# Reading a minibinder's interface with an NYN domain protein

The target, from an NYN domain-containing protein of Acetobacteraceae: MTHLAYVDCSDLFIEGQKVSAVAKGMARSLEDARQRGVLDFDYRLDLYRLMTLIEQPESDTRGVVFGSVTDTNGGLWRHAANAGFEVVTVERGFAGKEKRVDTSLVTRICRDAYRFADPRSDRVTLVAGDGDYEPLVRQLVEDGFAVSVLYWAHASRELRDAATAFHSLDRYIEDLALG

The starting design, a 68-residue minibinder: RVTEDMINAAQTMVILLEYSLLVVLGSPRGTGAQIASIRAQIAEYKQLVAQLVAQRNRELEEAARRNQ

Folding the sequences together gives this model.
Amino acid sequence: MTHLAYVDCSDLFIEGQKVSAVAKGMARSLEDARQRGVLDFDYRLDLYRLMTLIEQPESDTRGVVFGSVTDTNGGLWRHAANAGFEVVTVERGFAGKEKRVDTSLVTRICRDAYRFADPRSDRVTLVAGDGDYEPLVRQLVEDGFAVSVLYWAHASRELRDAATAFHSLDRYIEDLALG
Amino acid sequence: RVTEDMINAAQTMVILLEYSLLVVLGSPRGTGAQIASIRAQIAEYKQLVAQLVAQRNRELEEAARRNQ
């Protein structure tokens, strides 16, 4: 049995810092945090703890992290690799960079799922909140895959509704923090 | 004119530098000079975020007064 986990890192960390800011009373709401530019800079999501949260005792978990490369984010990718993730990066370029990360993730899931996985025994977890993933998740579920979405509670409603299960990171926020 | 995208870019730099610091702190080969340099850059970007947020708030207040 294989558990396939796919992480879109594009906004994962910033959105977590907003959730932490609201929980600590630094902002009144996520909208307040966005408008005033308030982040809890002391909150740093630990990818080791995310991998532990994803792992299942009787499954071989294979995790892949997706993001865009810049001159300054090599430390993040090394952290992800040390946590046991395969790292897939795309170059930043022009408008639509978030779509290129999304496109790379979707292409990889489709290859892994339809060429190598068995929907009866293998499980898929998507760590992303963008509603642009809804068609992918819906198609996988229709084709018999159990697809979990794991993200902050303000993930797209359409994405959450398409998944077999949605699990919010919010209740694990302290467990996921770097110590 | 300060936009949300400019603020988000500066905030992102803080996050990325924090992960660079994490890697250096966990490495047996990390040096005090590397740690100090990364911490200084984090402080500079946090200051930049504060400056951009303050400037954006001033610009939003001016726009609101013009619409009264």

The site combined helices and loops. The target offered hydrophobic side chains such as Ile14, Leu39, Phe41 and Leu76, a loop running through Thr70, Thr72, Asn73 and Gly74, and scattered charges, including Asp11, Glu15, Arg34, Arg44 and Arg78.

All structures and binding outcomes here were computed, and none was checked by experiment. Each candidate was made from the best design so far and compared with it. Mutations always refer to the binder.

## The middle of the first helix

The Thr12→Asp candidate seemed, by prediction, to bind less strongly than the starting design. Neither could be placed reliably on the target, so contacts could not explain the difference. Thr12 stayed.

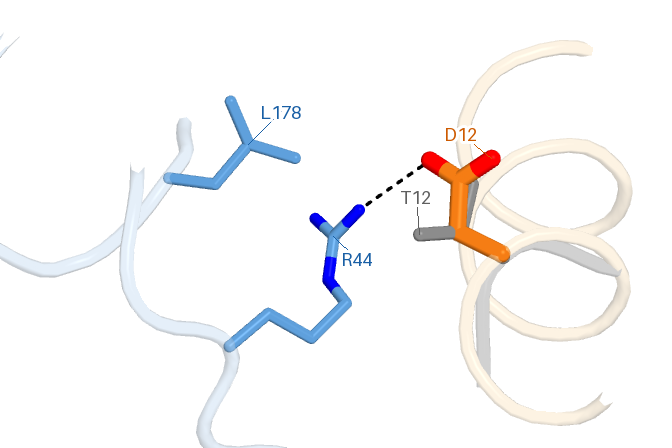
Thr12→Asp near target Arg44 and Leu178, with the old binder laid onto the new pose, the old side chain gray, the new one orange and target residues blue. In every panel, a dashed line is a polar contact in that particular model; some don't hold up in repeat predictions, and the text doesn't count them.

The Asn8→Phe + Thr12→Gly + Ser20→Asp mutations greatly boosted predicted affinity. The binder now had a well-defined pose. Phe8 lay against the target's Ser10, Asp11 and Ile14, with Gly12 just grazing that isoleucine. Asp20 rested on the target's Asn73 and hydrogen-bonded to the backbone of Asn73, Gly74 and Gly75, where a loop entered a helix. Such places often expose backbone NH groups that suit a carboxylate. No single mutation could be credited from this comparison, and all three were carried forward.

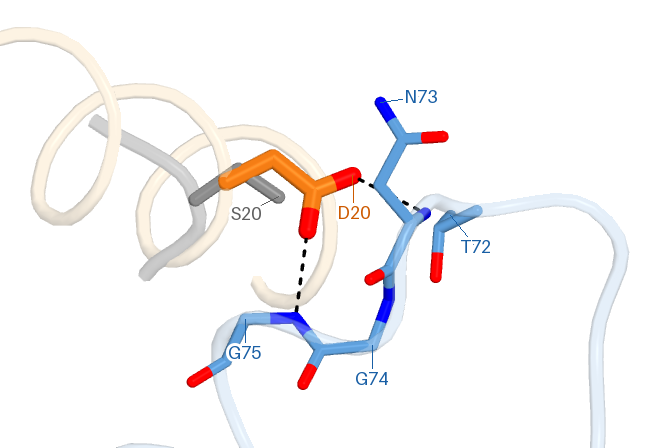
Ser20→Asp beside target Thr72, Asn73, Gly74 and Gly75.

Per the model, Gln11→Val probably impaired recognition severely. Gln11 had leaned on the target's Ile14 and Leu39, whereas the valine candidate had no dependable pose. Valine is shorter and less comfortable in a helix, and either trait may have mattered.

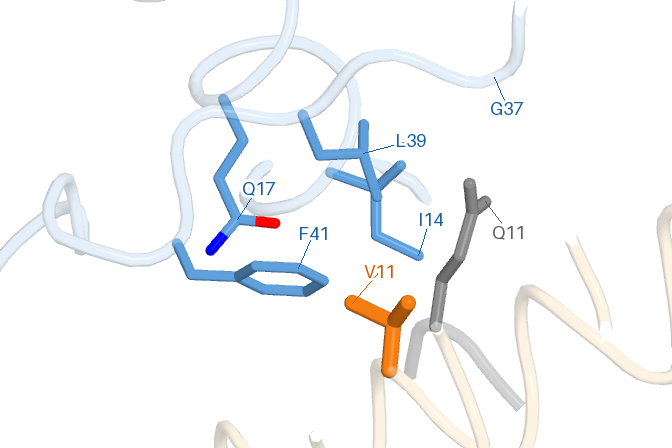
Gln11→Val among target Ile14, Gln17, Leu39 and Phe41.

In terms of predicted binding, Gln11→Tyr + Asp20→Ser + Val53→Tyr made the binder far inferior to the best design so far. Its placement became uncertain. Besides altering position 11 and removing the carboxylate at 20, the mutations put a bulky ring where Val53 had fitted against the target's Arg36 and Gly37. Any of these could have been responsible.

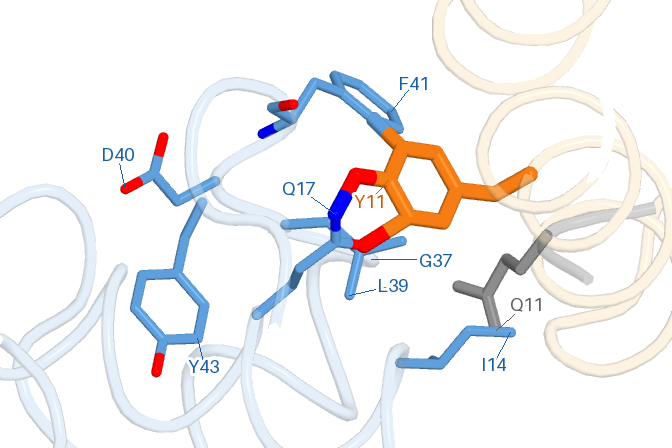
Gln11→Tyr with target residues including Ile14, Leu39, Phe41 and Tyr43.

## Along the first helix and across to the second

The modelled affinity conferred by Val23→Glu far exceeded that of the best design so far. Val23 had touched the target's Gly75 and Arg78. Glutamate still lay along the arginine and added a salt bridge to it, which plausibly outweighed the loss of two contacts elsewhere: binder Tyr19 with target Gly75, and binder Leu22 with target Leu178. Glu23 was kept.

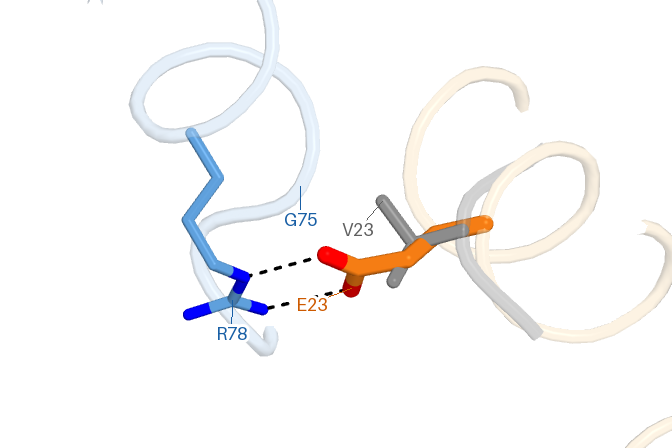
Val23→Glu beside target Gly75 and Arg78.

The Phe8→Thr + Glu23→His + Asn57→Leu candidate appeared in the model to bind less strongly than the best design so far. The small Thr8 only brushed the target's Asp11 and Ile14, and His23 met target Arg78 without a salt bridge. On the second helix, both Leu57 and the unchanged Arg56 lacked the earlier hydrogen bonds to the target's backbone. Binder Tyr19 regained its contact with target Gly75, apparently too little compensation.

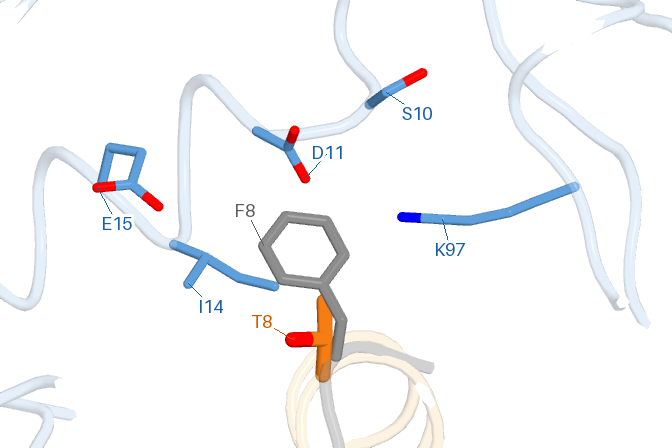
Phe8→Thr near target Ser10, Asp11, Ile14 and Glu15.

The Gln11→Met + Gly12→Ile + Arg56→Asp mutations left predicted affinity about the same. Met11 added the target's Gly37 to the existing contacts, and Ile12 settled against target Ser10 and Ile14. Binder Leu16 and Tyr19 also reached target Trp77 and Arg44, respectively. However, positions 56 and 57 gave up their hydrogen bonds to the backbone at target Arg34 and Gln35. Gains and losses may have cancelled, and the mutations were not kept.

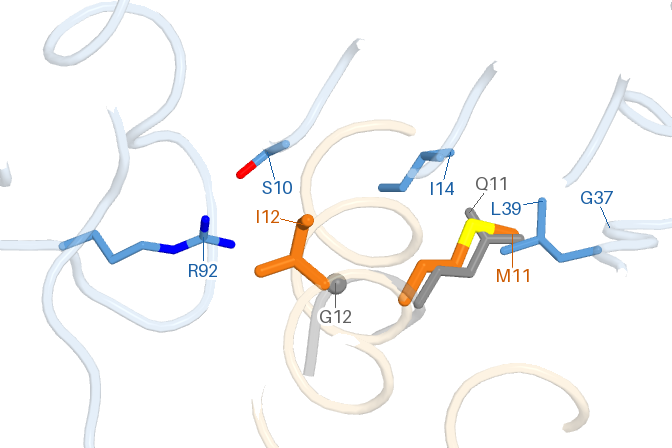
Gln11→Met + Gly12→Ile near target Ser10, Ile14, Gly37 and Leu39.

According to the model, Leu16→Thr probably did great harm to recognition. Leucine had nestled among the target's Thr70, Thr72 and Leu76. Threonine instead touched target Gly75 and hydrogen-bonded to its backbone, with the binder in a different pose. The larger hydrophobic side chain seemed to be needed to hold the original arrangement.

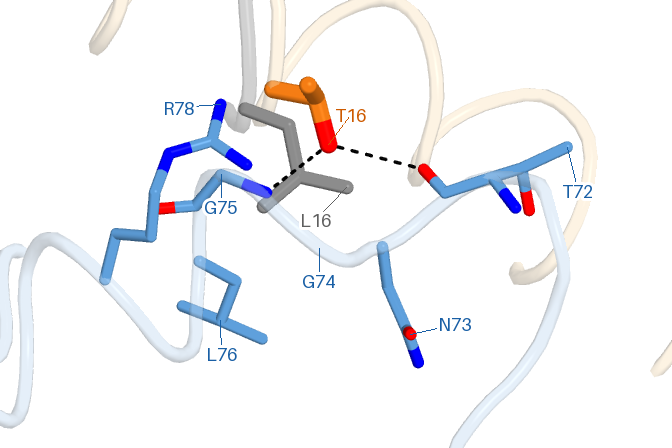
Leu16→Thr near target Thr72, Gly75 and Leu76, with the old binder laid onto the new pose.

## Around the target's Arg34 and Leu39

For target binding, Glu4→Asp + Asp5→Tyr + Met6→Leu was predicted to be inferior to the best design so far. Asp4, one carbon shorter than glutamate, lost the salt bridge to the target's Arg34. Position 5 only skimmed the target before and after, and position 6 had no lasting contact. The lost bridge was the likeliest cause, though it was not tested alone.

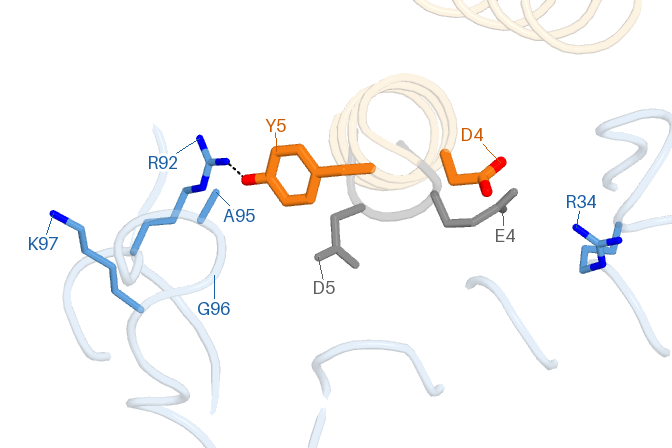
Glu4→Asp + Asp5→Tyr near target Arg34, Arg92, Ala95 and Lys97.

The computed affinity with Arg56→Tyr trailed far behind that of the best design so far. Arginine had hydrogen-bonded to the backbone of the target's Arg34 and Gln35, despite the nearby positive charge, while tyrosine hardly met either residue. Those bonds may not be the whole explanation, since the Asp56 candidate had lost them and held level. Its accompanying mutations may have compensated, or the ring may have fitted especially poorly.

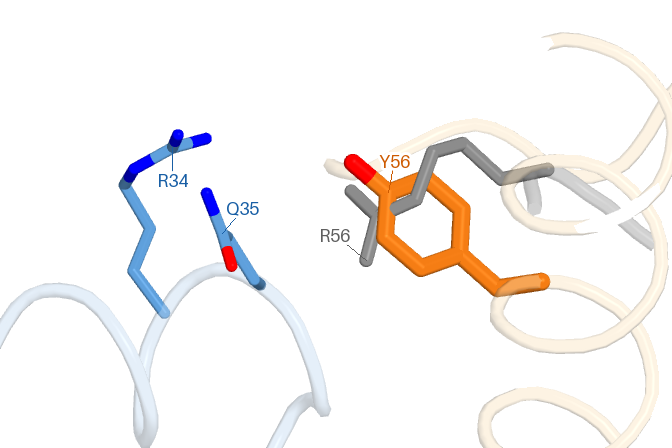
Arg56→Tyr beside target Arg34 and Gln35.

With Gln11→Met alone, the candidate was expected to bind less strongly than the best design so far. Methionine again added target Gly37 to Ile14 and Leu39, and binder Glu18 and Leu22 gained contacts with target Arg44 and Leu178, respectively. Yet the binder's Arg56 and Asn57 lost their hydrogen bonds to the target's backbone, suggesting that the extra packing came at the second helix's expense.

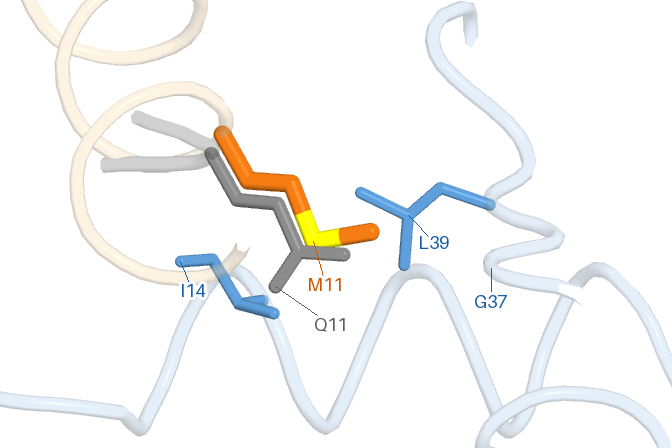
Gln11→Met against target Ile14, Gly37 and Leu39.

## Near the binder's N-terminus

The Ala9→Arg mutation spared predicted affinity without improving it. Alanine had scarcely reached the target's Arg92, while arginine formed a salt bridge with target Glu98. Water competes for exposed charges, which may explain why the new pair added little. Ala9 stayed.

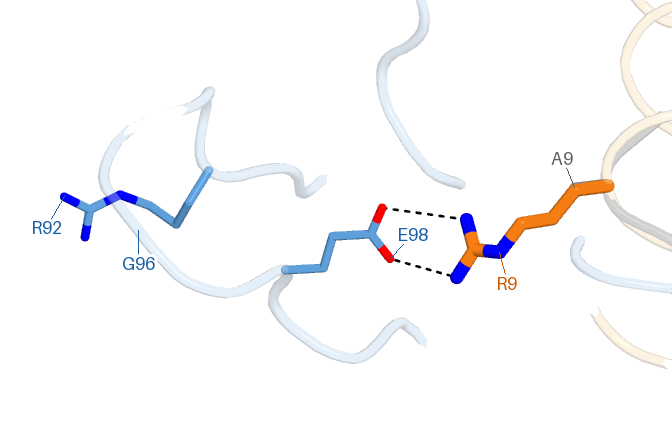
Ala9→Arg near target Arg92, Gly96 and Glu98.

Per the model, Met6→Ile probably left recognition intact. Neither side chain made sustained contact with the target, so there was presumably little to gain or lose. Met6 stayed.

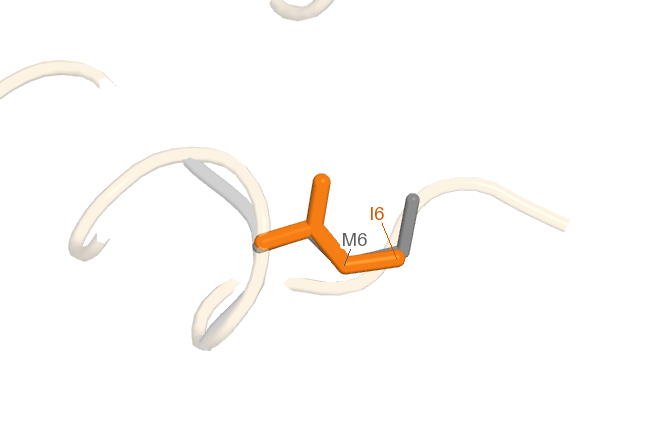
Met6→Ile, with no target residue close enough to draw.

## Facing the target's Arg78, Thr72 and Phe41

In modelled binding, Glu23→Ser + Lys46→Trp + Arg56→Asp made the binder much inferior to the best design so far. No reliable pose remained. The mutations replaced the salt-bridge partner of target Arg78, the lysine lying on target Phe41 and the arginine bonded to the target's backbone. Losing Glu23 probably contributed, given its earlier effect, but the three could not be separated.

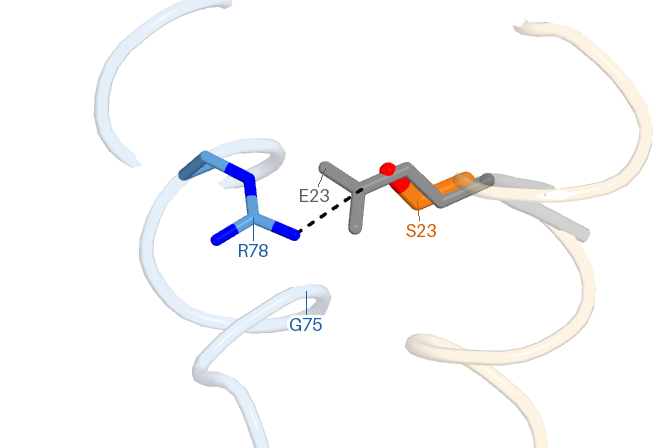
Glu23→Ser near target Gly75 and Arg78.

The predicted affinity with Met13→Gly fell far short of that of the best design so far. Methionine had covered the target's Thr70 and Thr72, and without it the binder could not be positioned with confidence. Glycine both removes a packing surface and tends to loosen a helix, so both effects may have been at work.

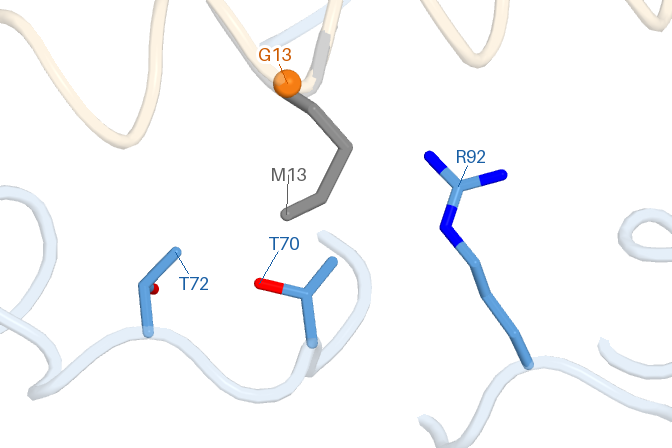
Met13→Gly near target Thr70, Thr72 and Arg92.

The Lys46→Arg candidate seemed, as modelled, to bind about as strongly as the best design so far. Both residues rested on the target's Phe41, suggesting that either long side chain could cover the ring. Lys46 stayed.

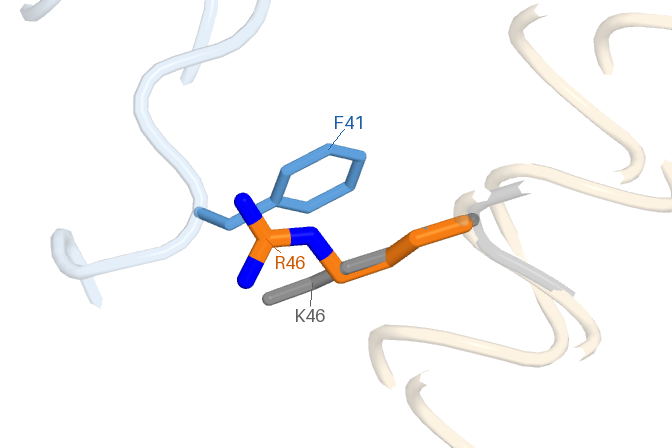
Lys46→Arg against target Phe41.

## Facing the target's Asp11 and Asn73

The Phe8→Arg mutation boosted predicted affinity. Phenylalanine had offered only packing, against the target's Ser10, Asp11 and Ile14. Arginine stayed against target Asp11 and formed salt bridges with both it and Glu15. Matching this acidic pair apparently outweighed the lost packing and the nearby positive charge of target Lys18. Arg8 was carried forward.

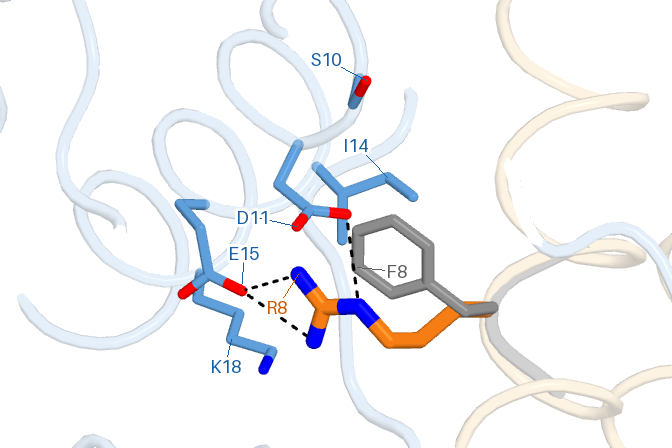
Phe8→Arg near target Asp11, Ile14, Glu15 and Lys18.

The model indicated that Asp20→Ala probably weakened recognition drastically. Alanine could not replace the hydrogen bonds to the backbone of target Asn73, Gly74 and Gly75, and it kept no stable contact. Binder Leu16 also lost touch with target Thr70 and Thr72, as did binder Leu17 with that same Thr72. Asp20 thus seemed to hold its neighbors against the loop, and it stayed.

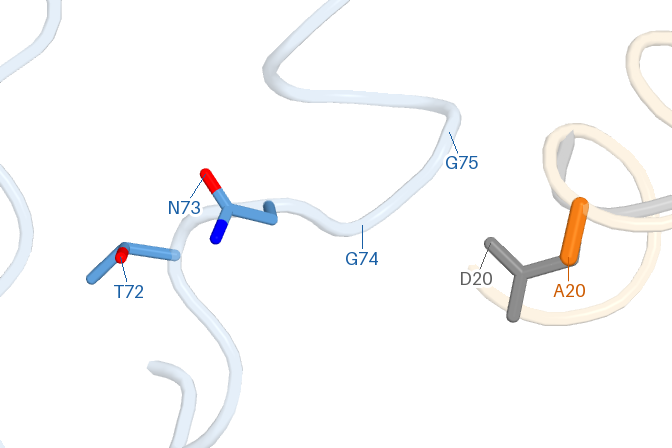
Asp20→Ala beside target Thr72, Asn73, Gly74 and Gly75.

## The whole interface

The best design overall carried Asn8→Arg + Thr12→Gly + Ser20→Asp + Val23→Glu. It had a confidently modelled interface and was predicted to bind far better than the start.

Its sequence: RVTEDMIRAAQGMVILLEYDLLEVLGSPRGTGAQIASIRAQIAEYKQLVAQLVAQRNRELEEAARRNQ

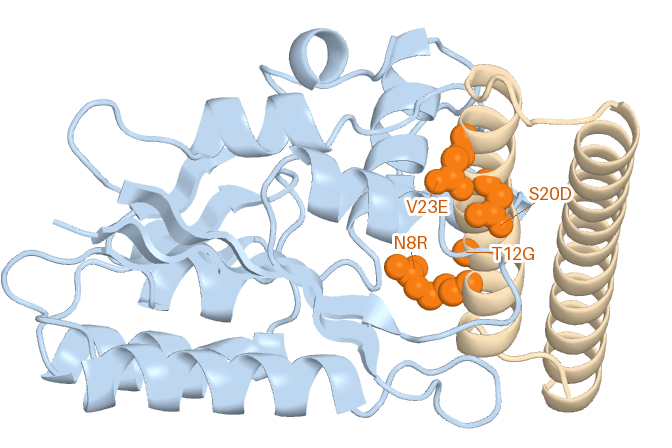
The final complex, with the target pale blue, the binder pale orange and the side chains that differ from the start as orange spheres.

The predictions favored a first helix with a largely hydrophobic middle flanked by matched charges. In the middle, binder Met13 and Leu16 covered the target's Thr70 and Thr72, while the unvaried Val14, Ile15 and Tyr19 met hydrophobic target residues including Phe41, Ile14 and Phe13. Around them, the preferred choices were arginine at 8 for the target's Asp11 and Glu15, aspartate at 20 for its backbone from Asn73 to Gly75, and glutamate at 23 for its Arg78. Binder Glu4 and Glu18 paired with target Arg34 and Arg44, and on the second helix Arg56 and Asn57 supplied hydrogen bonds to the target's backbone.

Binder positions 6, 9 and 46 tolerated the single mutations tried. The predictions argued against shrinking Met13 or Leu16, removing the carboxylate at 20 or 23, putting tyrosine at 56, or simply trading Gln11 for valine or methionine.